Fitting a helical minibinder to the Spo0A C-terminal domain

How does a small protein cover a stretch of greasy side chains while also accommodating the charges around it? That was the problem posed by this site on a Spo0A C-terminal domain-containing protein from Clostridia. The site was mostly helical, with aliphatic and aromatic residues bordered by acids and bases, and a 71-residue minibinder met it with its second and third helices. All the structures and binding effects described here were calculated, and none was measured.

The target sequence: MPKGILGKRRVLEMNEKLMAEDVLRPYGITLYYKGCEYLRDAIVLHWHRPDLKPGQLLQYVADRKGVKKSGVLSAISTISSVAWKVNGIGGEKPMSIMKFVCRILEEADRNRE

The starting binder: SSSRKAQEVLEALKRGESTKTIIKLLKELDEELESSGGGSEENEEELESMIFHIFVMVIAYIFKRRLAANN

Predicted starting complex, target first:
């Protein structure tokens, strides 16, 4: 049986998740880390609900995953540490999230394809 | 302050400012965060939620630019 409209939307949502994972993968950020799952799902949520405010976005992800907001934030902080270890992006100290975000954007700008 | 700068980044992302502008603002925010490193006057949870949101929006911004380039 051909897939209906619901199946088509499911496929599109899966593609969006895969795309978010692809941006993170070169930095060693994969689903092995809880922060990757949280960030991936937050990105997809933002695409569908760009009206959410910062606290609302974070709270929604925390609620859906059954964790505290602080747990989500802690897991995200780990992502910058992973990027530092895998790619040598930061010095001896873990790279701040903001340095990591800036680096990703700079690389994306240079690699416009 | 860090919160004001973070809000500035969020607004620039919402407006769809150029990649160069976003990069400049992100670097300014990073400098603000490092300068206030351990004694922030601001609500840390609120600032952290803005930083998380910025991270999300930057990734979404990258995908939006890639999709536009393909169309």
């Amino acid at each position: 049986m051909p897939k209906g409209i619901l199946g088509k939307r499911r496929v599109l949502e899966m593609n969006e998740k895969l795309m978010a994972e692809d941006v993170l993968r070169p930095y060693g950020i994969t689903l092995y880390y809880k922060g990757c799952e949280y960030l991936r799902d937050a990105i997809v949520l933002h695409w569908h609900r760009p009206d959410l405010k910062p606290g609302q976005l974070l709270q929604y992800v925390a609620d859906r995953k059954g964790v505290k907001k602080s747990g989500v934030l802690s897991a995200i902080s780990t992502i910058s540490s992973v990027a530092w270890k895998v790619n040598g992006i930061g010095g001896e100290k873990p790279m701040s999230i903001m340095k990591f975000v800036c680096r990703i954007l700079e690389e994306a700008d240079r690699n416009r394809e | 302050s860090s919160s004001r700068k973070a809000q500035e980044v969020l607004e620039a992302l919402k407006r769809g400012e150029s990649t160069k502008t976003i990069i400049k603002l992100l670097k300014e925010l990073d400098e603000e965060l490092e300068s206030s490193g351990g004694g922030s006057e601001e609500n840390e949870e609120e600032l952290e939620s803005m930083i998380f949101h910025i991270f999300v929006m930057v990734i979404a911004y990258i995908f939006k630019r890639r999709l536009a380039a393909n169309n």

Each trial made a swap or two in the baseline, meaning the best design up to that point.

The first trial, T19A in the binder's second helix, was predicted to bind more tightly and became the baseline. Threonine had touched the target's Leu105 and Asp109, whereas alanine kept only Asp109, and the binder's neighbouring Lys20 gained a salt bridge to that aspartate. The smaller side chain may have made room for the charges to pair.

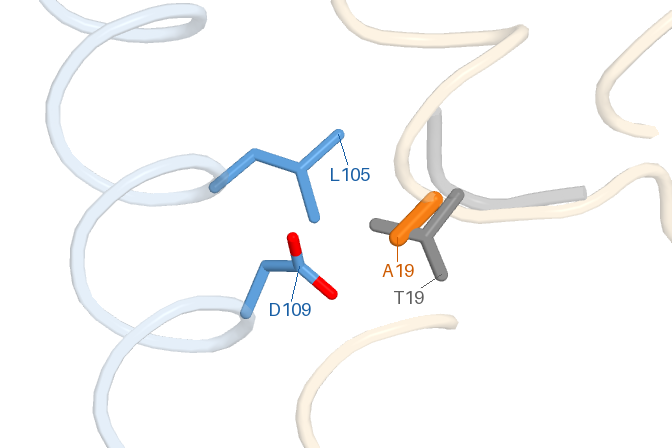
T19A beside the target's Leu105 and Asp109, with the old side chain gray, the new one orange and target residues blue. Each close-up shows one of several predicted models, with close polar atoms joined by dashes; only those that persist from model to model count as bonds in the text.

Further along that helix, L26Y was predicted to bind much more weakly. Leucine had rested against the target's Met98, Val101 and Cys102. Tyrosine kept those partners and even hydrogen-bonded to the Met98 backbone, but the binder lost its Lys20 salt bridge and some nonpolar contact from the third helix. The ring was probably too bulky to sit there without disturbing the fit.

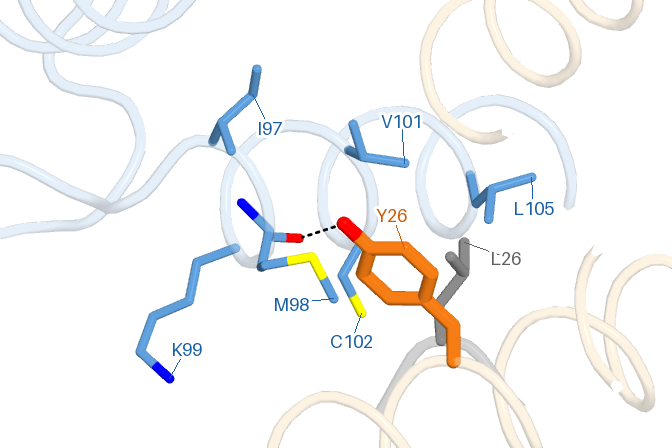
L26Y with the target's Met98, Val101 and Cys102.

Pairing L26I with I51V left predicted binding about the same, so the baseline stayed. Ile26 kept the target's Met98 and Cys102 but lost Val101, while Val51, on the third helix, met the target's Ile97 and Met98 as isoleucine had. The Lys20 salt bridge vanished here too, so its loss did not always signal a penalty. Together, these modest aliphatic changes seemed tolerable.

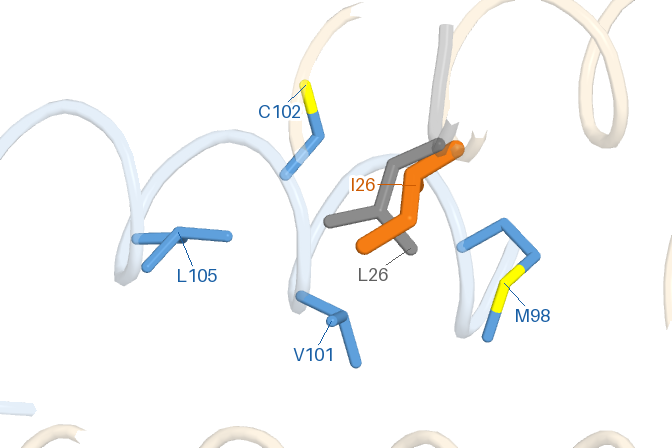
L26I with the target's Met98, Val101, Cys102 and Leu105.

With V56G, the design was predicted to bind far more weakly, and no reliable bound arrangement emerged. Valine, in the middle of the third helix, had nestled among the target's Ala42, Ile43, His46 and Leu57. Glycine has no side chain to fill such a space and also tends to destabilize helices, and either effect could have contributed.

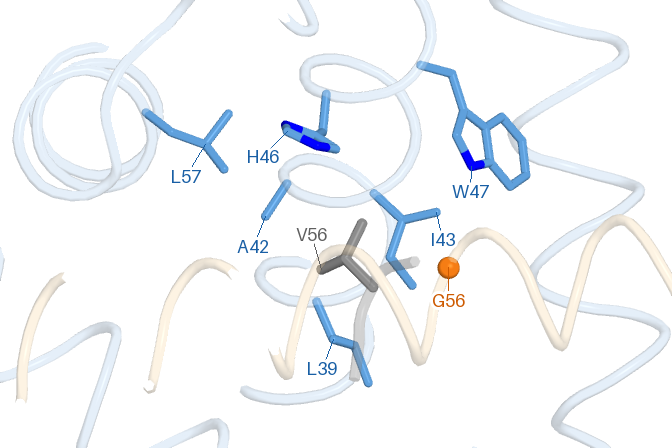
V56G with the target's Ala42, Ile43, His46 and Leu57.

Next door, M57H was predicted to bind more weakly. Both side chains touched the target's His46, but elsewhere the binder's Leu26 lost the target's Met98, and its Ile51 lost Ile97. A stiff, polar ring may have fitted less easily than flexible methionine, though the local contact did not explain the result.

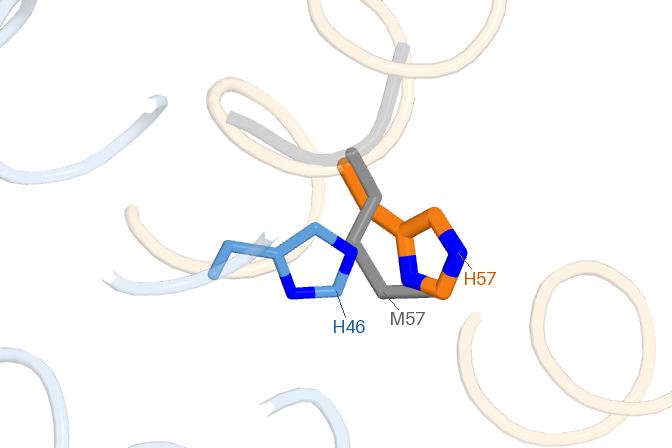
M57H beside the target's His46.

F63I, late in the third helix, made no real difference to predicted binding and was set aside. Isoleucine preserved phenylalanine's contacts with the target's Met19, Val23 and Trp47 and added Ala20. This patch apparently accepted a branched hydrocarbon as readily as a ring.

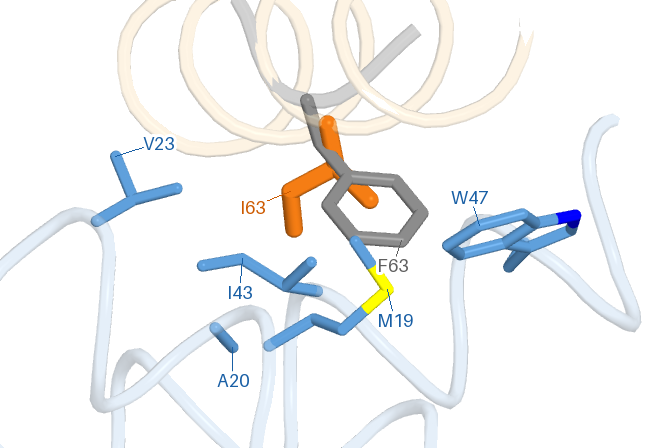
F63I with the target's Met19, Ala20, Val23 and Trp47.

Back on the second helix, L26F was predicted to bind much more weakly. Phenylalanine touched the target's Met98, Val101 and Cys102, just as leucine had, so the list of partners offered no explanation. The comparison with tyrosine was more useful. Both rings fared badly, with or without a hydroxyl, which pointed to size or shape as the trouble.

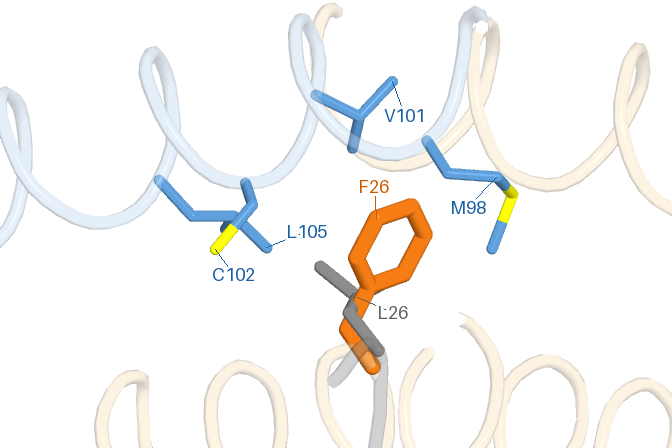
L26F with the target's Met98, Val101, Cys102 and Leu105.

The F55W variant was predicted to bind more weakly than the baseline. Phenylalanine, on the third helix, had occupied a hydrophobic pocket lined by the target's Leu39, Ile76, Ile97, Phe100 and Val101. Tryptophan kept them all and reached Ile79 and Ser80, while the binder's Leu26 lost the target's Met98. The larger ring may have overfilled the pocket, so touching more residues brought no benefit.

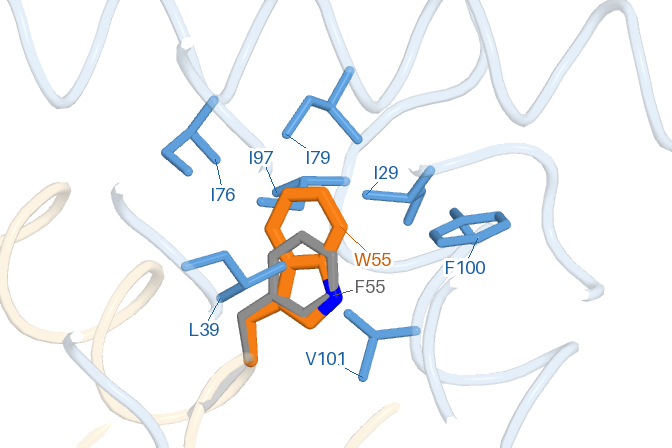
F55W with the target's Leu39, Ile76, Ile79, Ile97, Phe100 and Val101.

One turn earlier, F52M was predicted to bind about as well as the baseline and was not kept. Phenylalanine had contacted the target's Ala42, Leu57, Leu58, Val72 and Ile76. Methionine retained Leu58 and Ile76 and traded the rest for Leu73, Ser77 and Ile97, while the binder's Phe55 gained the target's Ile79. A ring was evidently dispensable at position 52.

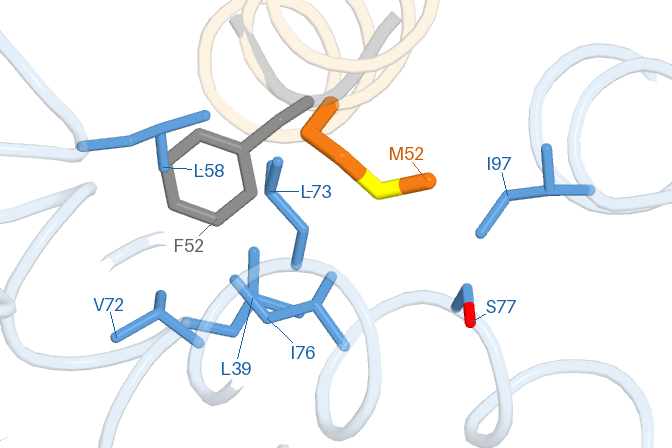
F52M with the target's Leu58, Val72, Leu73, Ile76, Ser77 and Ile97.

Combining F55W with Y61D gave a design predicted to bind more weakly. Tryptophan again extended to the target's Ile79 and Ser80. Further down the third helix, tyrosine had lain against the target's Leu105, which the short, charged aspartate only grazed. The binder's Leu26 also lost the target's Met98 and Val101. Since F55W was unfavorable alone, no separate cost could be assigned to Y61D.

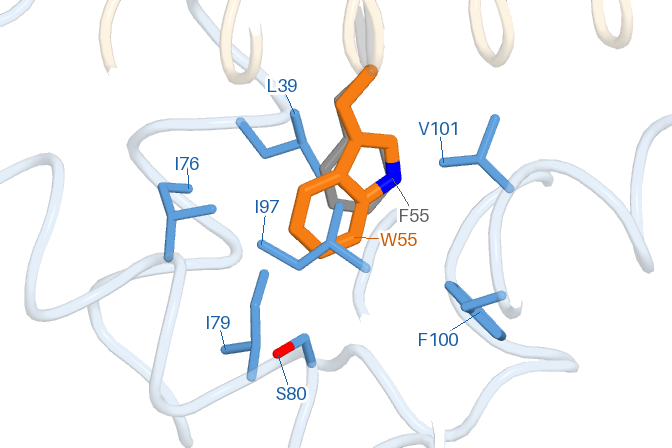
F55W with the target's Leu39, Ile76, Ile79, Ser80 and Phe100.

F52L was predicted to bind more tightly, and it replaced the baseline. Leucine touched a smaller set of target residues than phenylalanine had, namely Leu58, Leu73 and Ile76. Around it, the binder's Glu48 exchanged its contact with the target's Leu73 for a hydrogen bond to Ser77, Glu45 took up Leu73, and Phe55 reached Ile79. Methionine had also allowed that last contact without helping, so leucine's compact, branched shape may have been what let this region settle.

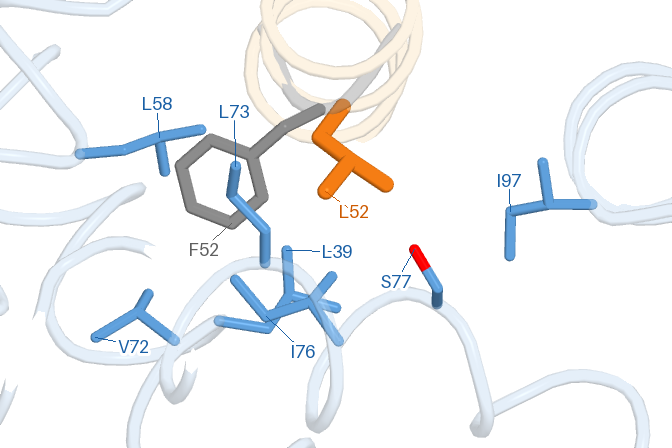
F52L with the target's Leu58, Val72, Leu73, Ile76 and Ser77.

The double swap A19H and R66I was predicted to bind far more weakly. Unlike alanine, histidine touched the target's Leu105 and hydrogen-bonded to Asp109, but the binder's Arg65 lost a salt bridge to that aspartate. Near the end of the third helix, Arg66 had only brushed the target's Asp22 and Val23, and isoleucine brushed just Val23. Crowding at position 19 would fit the earlier preference for alanine over threonine, but removing a positive charge near Asp22 could also have mattered.

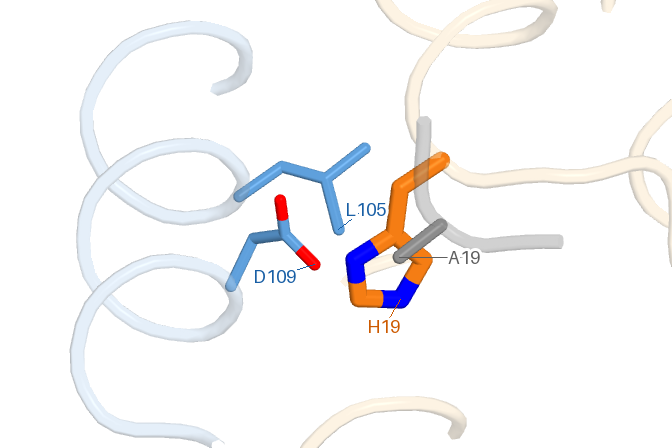
A19H beside the target's Leu105 and Asp109.

M50Q together with F63I was predicted to bind more tightly, and both swaps entered the baseline. Glutamine, early in the third helix, lay against the target's Pro54 as methionine had. Ile63 kept the target's Met19 and Trp47 and exchanged Ile43 for Ala20. A polar amide might suit position 50 if it is partly exposed, but the contacts gave no clear reason for the gain. F63I had been neutral on an earlier baseline and M50Q was never tried alone, so the credit belonged to the pair.

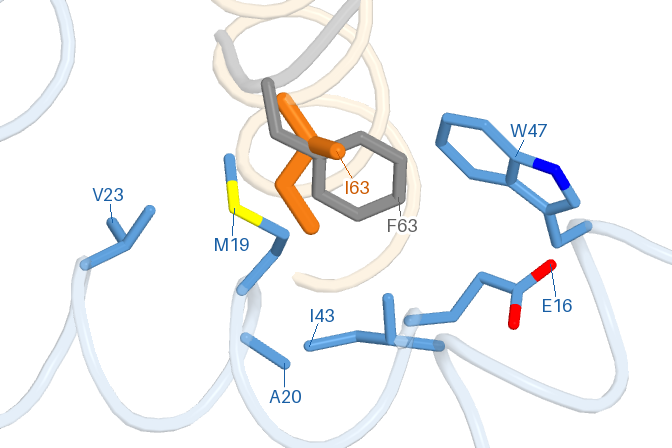
F63I with the target's Met19, Ala20, Ile43 and Trp47.

For V58Y, the prediction was much weaker binding. Valine, on the third helix, had fitted against the target's Val101 and Leu105, and tyrosine kept only Leu105. Despite some new contacts elsewhere, the binder's Leu26 also lost Val101, its Phe55 lost the target's Ile79, and the Lys20 salt bridge broke. A large ring probably wedged the surfaces apart where valine had let them close.

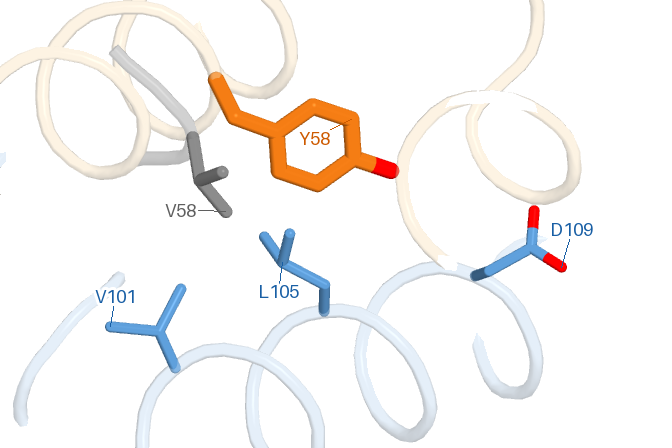
V58Y with the target's Val101, Leu105 and Asp109.

L10M with L67M left predicted binding essentially unchanged, and neither was retained. On the first helix, Met10 made fuller contact with the target's Pro54 than leucine had. At the end of the third, Met67 kept the target's Trp47 and added Met19. These extra contacts at the margins seemed to be worth little.

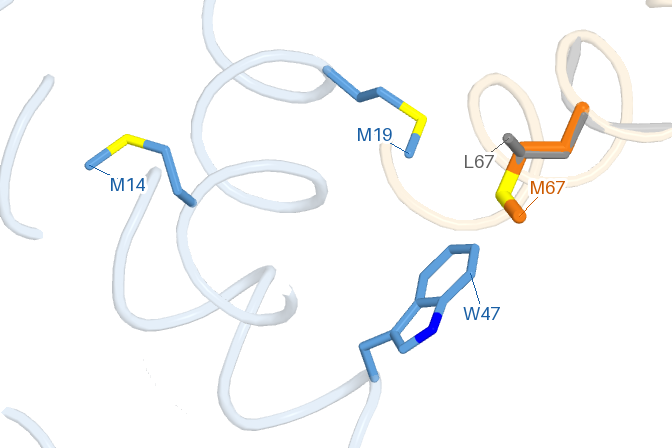
L67M with the target's Met14, Met19 and Trp47.

L29F, too, was predicted to bind about as well as the baseline, which stayed in place. Leucine and phenylalanine both leaned on the target's Met98. A ring was tolerated just one turn from position 26, perhaps because this spot was less enclosed.

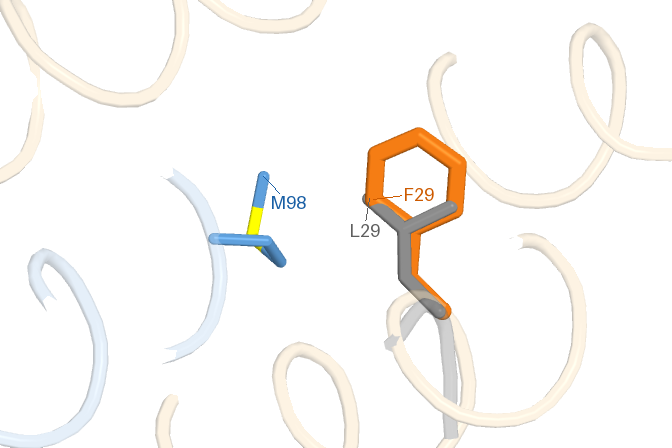
L29F beside the target's Met98.

The best design overall carried T19A, M50Q, F52L and F63I. It was predicted to bind far more tightly than the starting binder, and its interface was modelled with confidence.

The final sequence: SSSRKAQEVLEALKRGESAKTIIKLLKELDEELESSGGGSEENEEELESQILHIFVMVIAYIIKRRLAANN

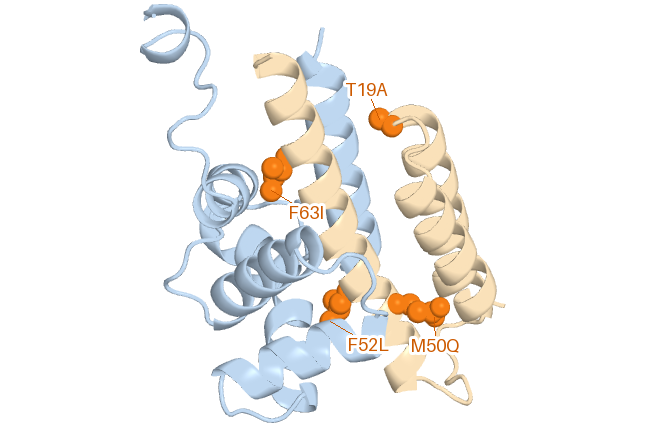
The whole final complex, with the target pale blue, the binder pale orange and side chains that differ from the start as orange spheres.

What did this target want from a binder? The predictions favored a hydrophobic core with closely matched side chain sizes. On the binder's third helix, that meant leucine at 52 against the target's Leu58, Leu73 and Ile76, phenylalanine at 55 in the pocket by Leu39 and Phe100, valine at 56 against Ala42 and Ile43, and valine at 58 against Val101 and Leu105. On the second helix, it meant an aliphatic residue such as leucine at 26 and a small one at 19. Methionine was preferred to histidine at 57, and Gln50 and Ile63 were favored as a pair. Around the core, the final model paired the binder's Lys20 and Arg65 with the target's Asp109, Lys27 with Glu106, Asp30 and Glu34 with Lys99, and Glu45 with Lys69, although none of those binder residues was varied.

The predictions argued against rings at binder positions 26 and 58, tryptophan at 55, glycine at 56, and the combination of His19 with Ile66. Positions 29 and 63 were more forgiving. Across these trials, a side chain that suited the available space appeared to count for more than an added contact or hydrogen bond.